Editing a nanobody against a Vibrionaceae universal stress protein

The target is a universal stress protein from Vibrionaceae: MTYQHILVAVDLSEDSHILVGKGAALAEKLGAKLSLIHIDTNYAELYTGLIDINMAEAQYRMADHAQEQLQDLAKKANYPVTHTFVGSGDLSDEICNTIKQSDVDLMICGHHQDFWSKILSSTKQLINHTPVDLLMVPLH

The starting binder is a nanobody, numbered sequentially along its chain: EVQLVESGGGLVQAGGSLRLSCAASGSISSVKIAGWYRQAPGKQRVVVASINSDGSTAYSNSVKGRFTISRDNAKNTVYLQMNSLKPEDTAVYYCWLNYLSGFWYWGQGTQVTVSS

Predicted starting complex, target first:
Amino acid sequence: MTYQHILVAVDLSEDSHILVGKGAALAEKLGAKLSLIHIDTNYAELYTGLIDINMAEAQYRMADHAQEQLQDLAKKANYPVTHTFVGSGDLSDEICNTIKQSDVDLMICGHHQDFWSKILSSTKQLINHTPVDLLMVPLH
Amino acid sequence: EVQLVESGGGLVQAGGSLRLSCAASGSISSVKIAGWYRQAPGKQRVVVASINSDGSTAYSNSVKGRFTISRDNAKNTVYLQMNSLKPEDTAVYYCWLNYLSGFWYWGQGTQVTVSS
Repeated sequence: MTYQHILVAVDLSEDSHILVGKGAALAEKLGAKLSLIHIDTNYAELYTGLIDINMAEAQYRMADHAQEQLQDLAKKANYPVTHTFVGSGDLSDEICNTIKQSDVDLMICGHHQDFWSKILSSTKQLINHTPVDLLMVPLH
Repeated sequence: EVQLVESGGGLVQAGGSLRLSCAASGSISSVKIAGWYRQAPGKQRVVVASINSDGSTAYSNSVKGRFTISRDNAKNTVYLQMNSLKPEDTAVYYCWLNYLSGFWYWGQGTQVTVSS
């Protein structure tokens, strides 16, 4: 049995298309499902339960913009994308929950994404808490 | 994974009322904040109402006093009661949820048309 569901984690930088392209090419060769995820770690710190409609709109606009960017990446992938996910907050919790809910068995991420660099450089928590294989792609 | 389906839109005369519903395919008990936004043709999307997990609400000035957002966790549904509707309220209305897990979900929209 080969990989059945590949999740590509992107930071929505210019290099995100490289990760999606690698994920799509691999998914096509394996007949696997392909999904994309973006998690804004700074977004959770801006949300503190404020009642102000302007803060609610700011949070909404940031998440909506991320979803548009993911959908644009999905359209350019040359392979069907099953799900796109937008999250904000602690990436280790968000990633683990997505893996458990979606039966993902391979995750693709970049070495130089701000979130991944922070997680991987300081701890092995993602590796110890994720039940999936990881493919790390060097990016500039 | 969570799907949101809006309903309750339609054509209504100015001064009338509509109640929009946003039914979630999963539990909303862990939703941190929910809201409604609208988009009129050729306009930017704007948030009109939000409701936090503690039940507190916020409204844009254009709808304050006329619209009421509420949630019913038992029915996994978020509502927007729209009273005293005006032609400028004509738009597609969308709900959105942000869960405590951090995930965001959006509905596909329901059309509201207010005739003069």

Every structure and every effect on binding described here is predicted by computer, not measured.

Trial 1. We begin with two binder edits, N52->L in CDR2 and G102->R in CDR3. N52 only grazes target G49 and I51, while G102 makes a backbone-to-backbone hydrogen bond with target S88. The pair ranks far lower than the baseline, our best design so far, and yields no reliable pose. Arginine may not fit where the backbones meet, though either edit could be responsible.

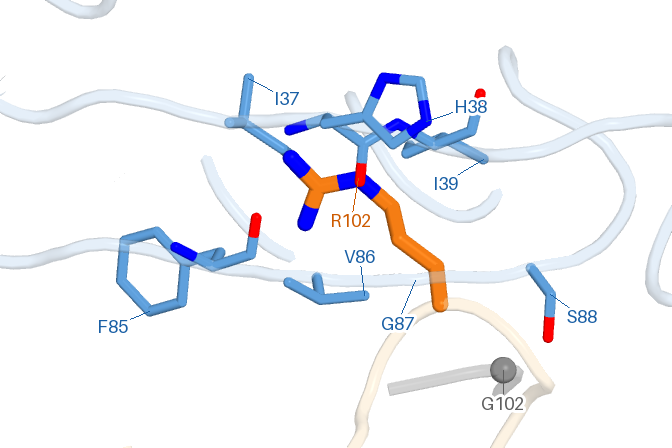
G102->R is laid onto the earlier pose near target G87 and S88, with the old side chain gray, the new one orange and target residues blue. Dashes in these pictures mark polar contacts in a single prediction; only those that persist from model to model count as bonds in the text.

Trial 2. Next comes I33->D in CDR1, where the isoleucine lightly brushes target A56. The variant is predicted to bind much worse, and its placement is uncertain. A charge is probably costly beside this nonpolar spot on the target's helix.

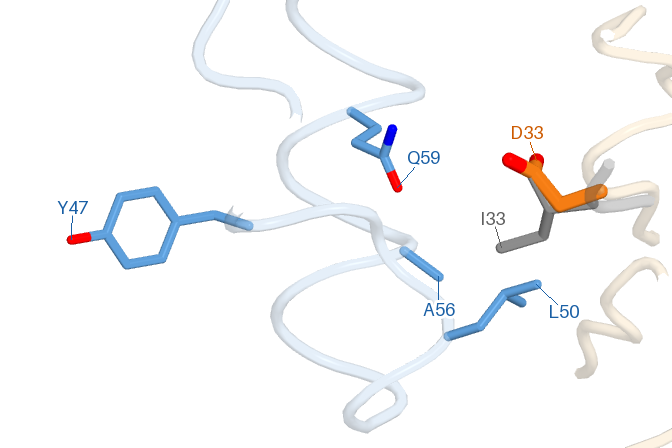
I33->D is shown with target Y47, L50, A56 and Q59.

Trial 3. Here K32->V in CDR1 joins N98->Y in CDR3. The lysine has no consistent target contact, and the asparagine just reaches target S88. Together they are expected to reduce affinity sharply. No dependable pose emerges, and such faint original contacts don't explain the loss.

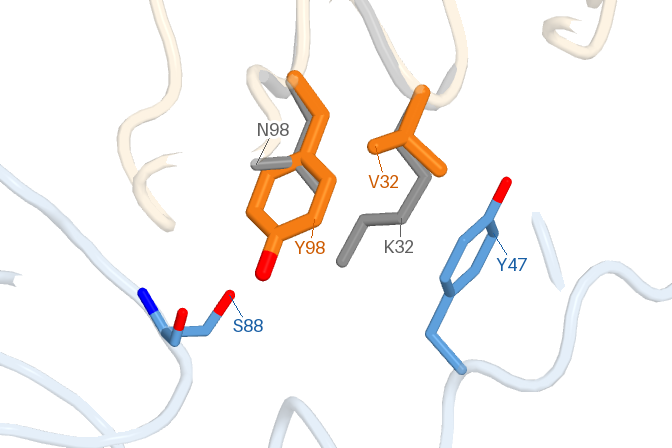
N98->Y and K32->V are laid onto the earlier pose near target Y47 and S88.

Trial 4. Now take Y59->L in CDR2 with S101->H in CDR3. Binder Y59 skims target I53, and S101 skims target E94. This design ranks higher and becomes the baseline. L59 remains marginal, but H101 rests against target D90 and hydrogen-bonds to its backbone. Binder I33 and F103 gain packing on target A56 and G87, respectively, while a few framework contacts go, including binder Y37's hydrogen bond to target Y60. Histidine's longer reach toward the target loop plausibly helps, although the edits are not tested apart.

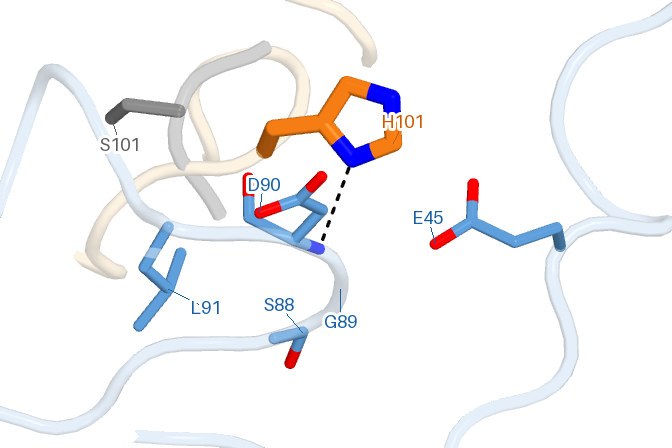
S101->H is shown near target S88, G89, D90 and L91, with the old binder laid onto the new pose.

Trial 5. We pair K32->F with W96->V in CDR3. In this baseline, K32 hydrogen-bonds to target Q59, and W96 lies against target Y60. The result ranks far lower, with no convincing pose. Phenylalanine cannot make lysine's hydrogen bond, and valine may be too short to pack well; either could matter.

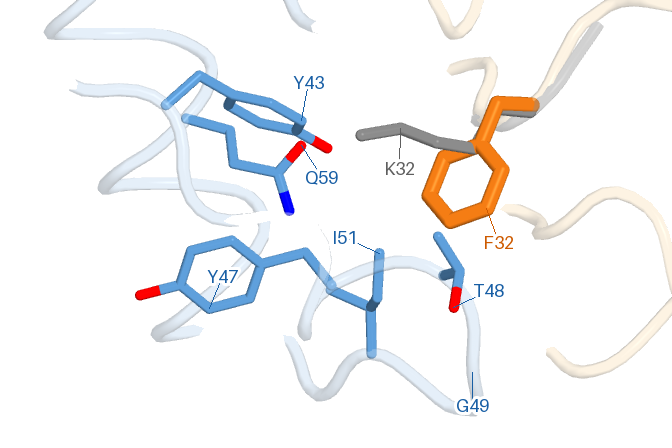
K32->F is laid onto the earlier pose near target Y47, I51 and Q59.

Trial 6. The edit W96->I changes that same tryptophan against target Y60, this time alone. It is predicted to bind better, and we carry it forward. I96 still packs on the tyrosine. Binder I33 now does too, and the backbone at binder A34 and G35 hydrogen-bonds to it, while binder Y37 loses touch. The smaller hydrophobic side chain seems to let target Y60 settle against CDR1.

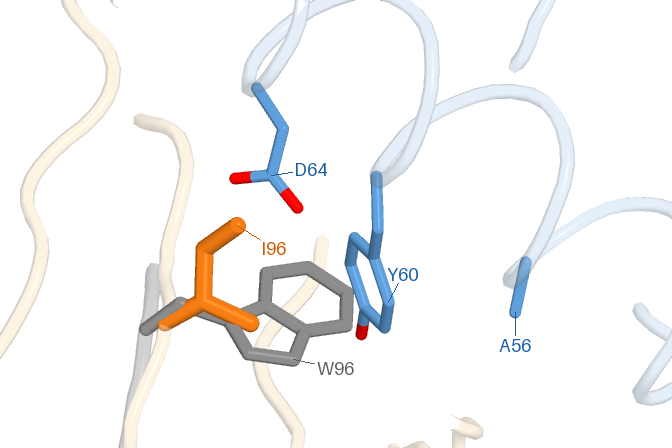
W96->I is shown with target A56, Y60 and D64.

Trial 7. We return to G102->R, now by itself, at the backbone hydrogen bond with target S88. Predicted affinity falls steeply, and no trustworthy pose is found. This edit could thus account for trial 1 alone. The close approach to the target's strand probably needs glycine's small size or flexibility.

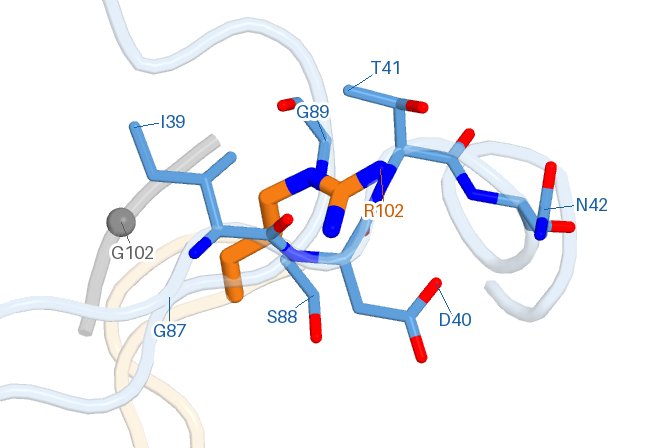
G102->R is laid onto the earlier pose near target G87, S88 and G89.

Trial 8. Consider G35->Q in CDR1 with L100->Y in CDR3. The backbone of G35 hydrogen-bonds to target Y60, and L100 grazes target Y47. The combination ranks far below the baseline and cannot be placed reliably. Glutamine may crowd the tyrosine beside position 35, but we cannot separate that from the other edit.

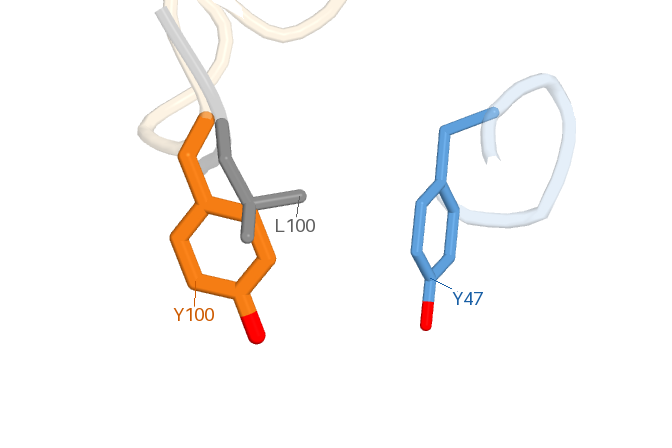
L100->Y is laid onto the earlier pose beside target Y47.

Trial 9. In CDR2, S50->D replaces another hydrogen-bond partner of target Y60. This is expected to reduce affinity greatly, and it leaves no credible pose. Aspartate can accept hydrogen bonds, but it is larger and charged, likely a poor match for a snug, largely hydrophobic site.

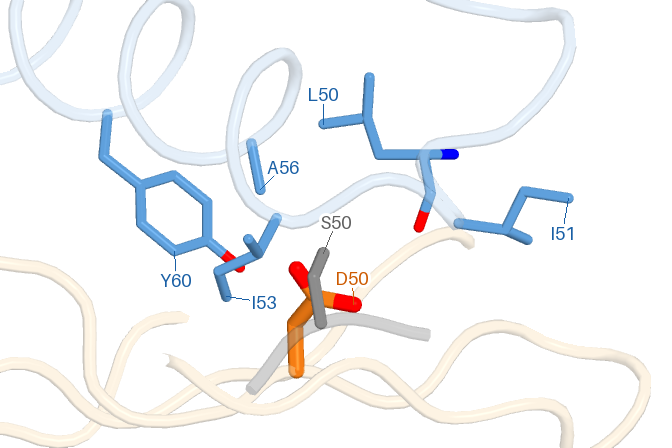
S50->D is shown with target L50, I51, I53, A56 and Y60.

Trial 10. With S50->R, the same serine, bonded to target Y60, gives way to a long, positive side chain. The variant ranks far lower. R50 packs on target A56 and hydrogen-bonds to the backbone of target T48 instead. Binder G35 loses its bond to target Y60, H101 its bond to target D90, and N52 its packing on target I51. Since both charges fare badly, size may be the shared problem.

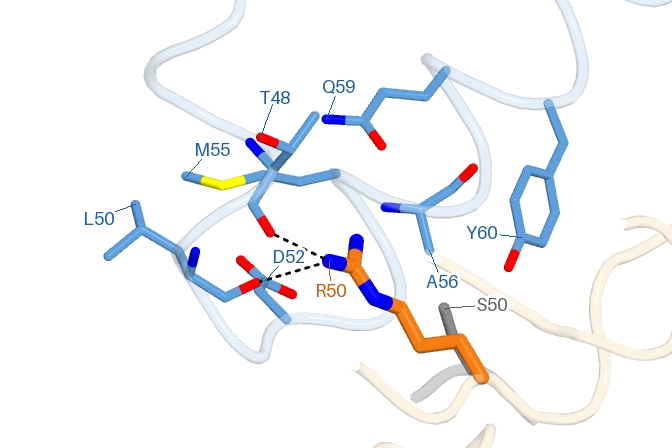
S50->R is shown with target T48, A56, Q59 and Y60.

Trial 11. Now G35->F and S50->Y put aromatic rings at two positions that hydrogen-bond to target Y60. The design is predicted to bind much worse. F35 packs on target A56 and Y60, while Y50 lies along target I51, D52, I53 and A56, bonding to the backbone of the first two. Yet both original hydrogen bonds go, as does binder A34's, and binder I33 loses its packing. The rings apparently gain contacts by displacing a better fit.

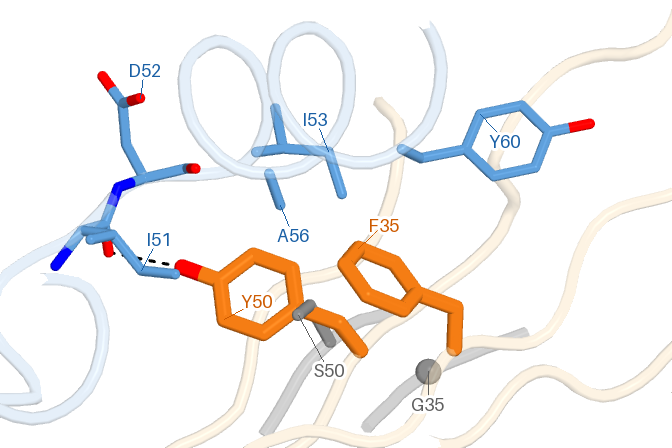
S50->Y and G35->F are shown with target I51, D52, I53, A56 and Y60.

Trial 12. Next we combine N52->T with W104->Y in CDR3. N52 packs on target I51 and hydrogen-bonds to the backbone of target T48. W104 spans target Q59, Y60, A63, V86 and G87, with a backbone hydrogen bond to V86 and another bond to S88. The pair ranks far lower, and its pose is unresolved. Tyrosine may not fill the space between target helix and strand, though the threonine could also contribute.

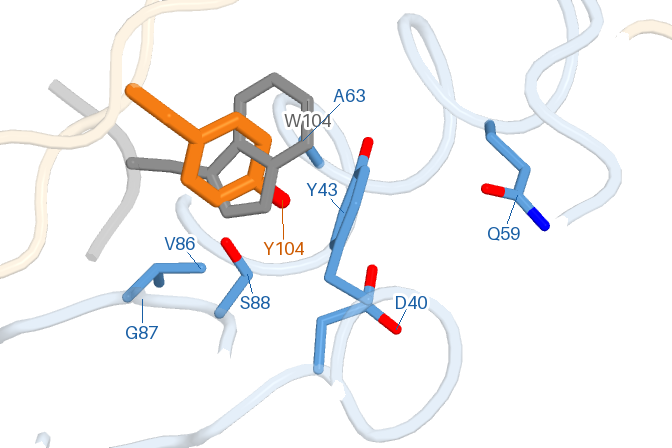
W104->Y is shown with target Q59, A63, V86, G87 and S88.

Trial 13. The edit S56->N in CDR2 alters a serine that hydrogen-bonds to the backbone of target G49. It is predicted to bind worse. N56 gives up that bond and merely brushes target I51. Binder N52 loses its packing on I51, and binder R45 its salt bridge to target D64. The short hydroxyl probably suits this loop better than an amide.

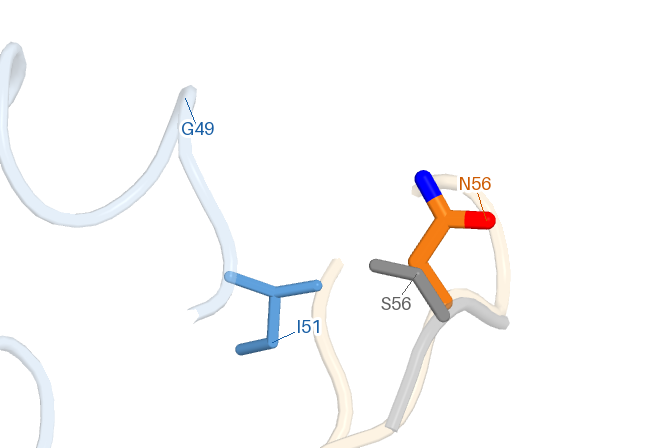
S56->N is shown with target G49 and I51.

Trial 14. Here we have N52->V and I96->A. The asparagine contacts target T48 and I51, and the isoleucine sits against target Y60. We get a much lower ranking and no reliable pose. Valine has no polar group for the hydrogen bond, and alanine may leave a gap beside the tyrosine, but neither is isolated.

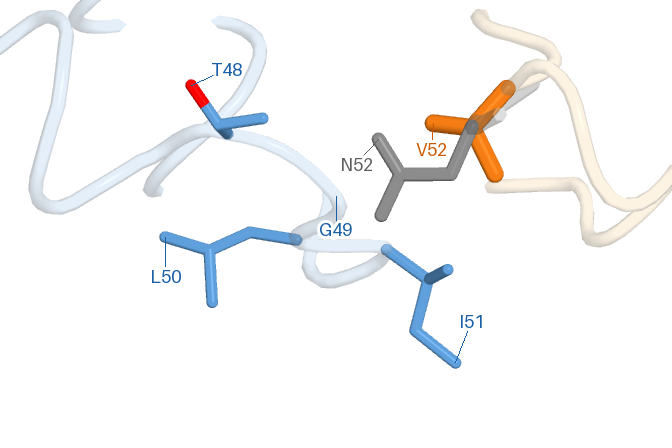
N52->V is shown with target T48, G49, L50 and I51.

Trial 15. The edit S50->T adds a methyl group to the serine that hydrogen-bonds to target Y60. It is expected to reduce affinity substantially. T50 loses that bond and only skims target I53 and A56. Binder Q44 gains a hydrogen bond to target R61, but binder I33, A34 and N52 each lose a contact. Even with the hydroxyl kept, there appears to be no room for more than serine.

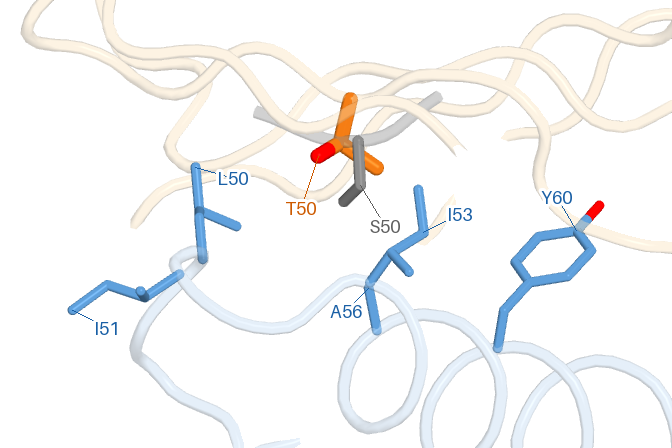
S50->T is shown with target I51, I53, A56 and Y60.

Trial 16. We try K32->R together with L59->F. In the current baseline, K32 lies against target L46 and Y47, while L59 grazes target I53. The pair is expected to enhance affinity and becomes the baseline. R32 packs on target Y47 and hydrogen-bonds to target Q59, and binder W104 gains contact with target M62. F59 stays peripheral. Arginine's long, flat-tipped side chain offers a plausible explanation, though the credit belongs to the pair.

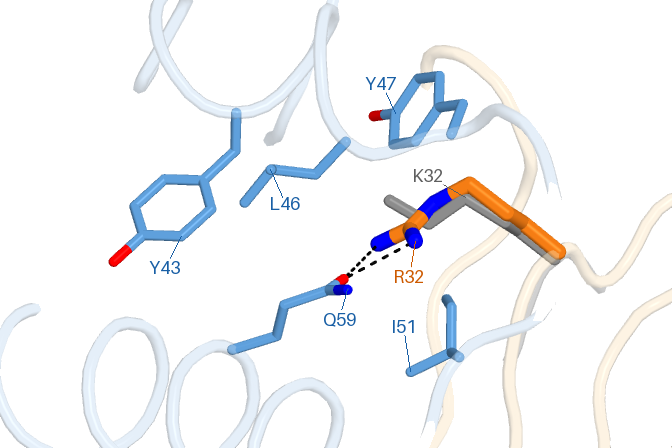
K32->R is shown with target L46, Y47 and Q59.

Trial 17. With R32->H, we replace the arginine that touches target Y47 and Q59. The variant ranks far lower. H32 packs on target T48 instead, and binder W104 loses target M62. Histidine is probably too short to bridge the target's loop and helix.

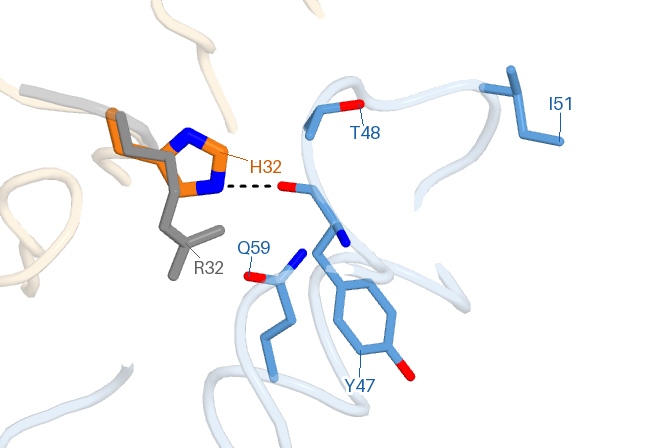
R32->H is shown with target Y47, T48, I51 and Q59.

Trial 18. The edit G102->E puts an acid at the backbone hydrogen bond with target S88. It is predicted to bind far worse, with no dependable pose. Glutamate fares like arginine, which points to space or backbone shape more than the sign of the charge.

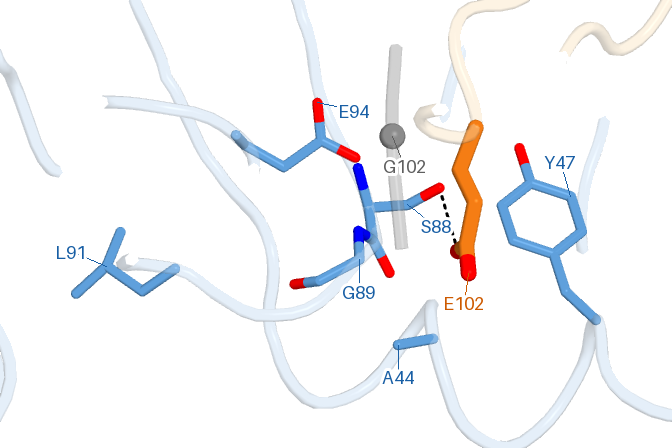
G102->E is shown with target S88, G89, L91 and E94.

The best design overall comes from trial 16 and carries K32->R, Y59->F, W96->I and S101->H. It ranks far higher than the start, and its interface is predicted with confidence.

Its sequence is: EVQLVESGGGLVQAGGSLRLSCAASGSISSVRIAGWYRQAPGKQRVVVASINSDGSTAFSNSVKGRFTISRDNAKNTVYLQMNSLKPEDTAVYYCILNYLHGFWYWGQGTQVTVSS

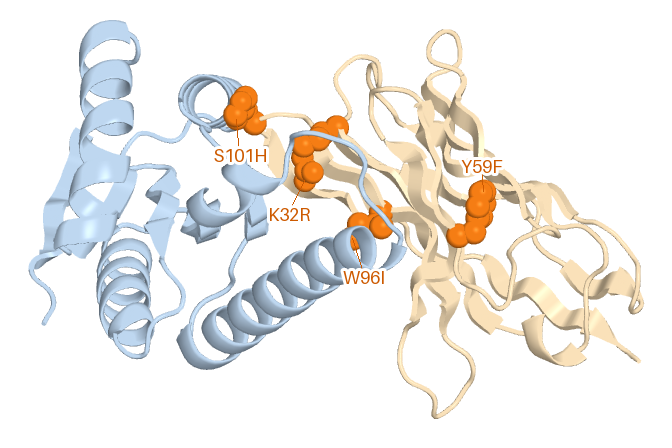
The whole final complex is shown with the target pale blue, the binder pale orange and the side chains that differ from the start as orange spheres.

So what does this target want? The predictions favor a close fit around target Y60. On the binder, that means isoleucine at 33 and 96, serine at 50, and accessible backbone at A34 and G35. Along the target's strand, they favor binder G102 and W104, whose backbones bond to target S88 and V86, with the tryptophan also reaching the helix.

At the edges, the favored binder has a long hydrogen-bond donor, R32, for target Y47 and Q59, histidine at 101 for target D90, and small polar residues at 52 and 56 beside the loop around target G49. The evidence for G35, N52, H101 and W104 comes only from paired edits. Binder R45 supplies a salt bridge to target D64, and binder V47, A58, F103 and W106 add hydrophobic packing, but none of these is varied.

The predictions argue against an acid at binder position 33, a shorter side chain at 32, anything larger than serine at 50, and replacing glycine at 102. New contacts are unlikely to help if they disturb the fit around target Y60.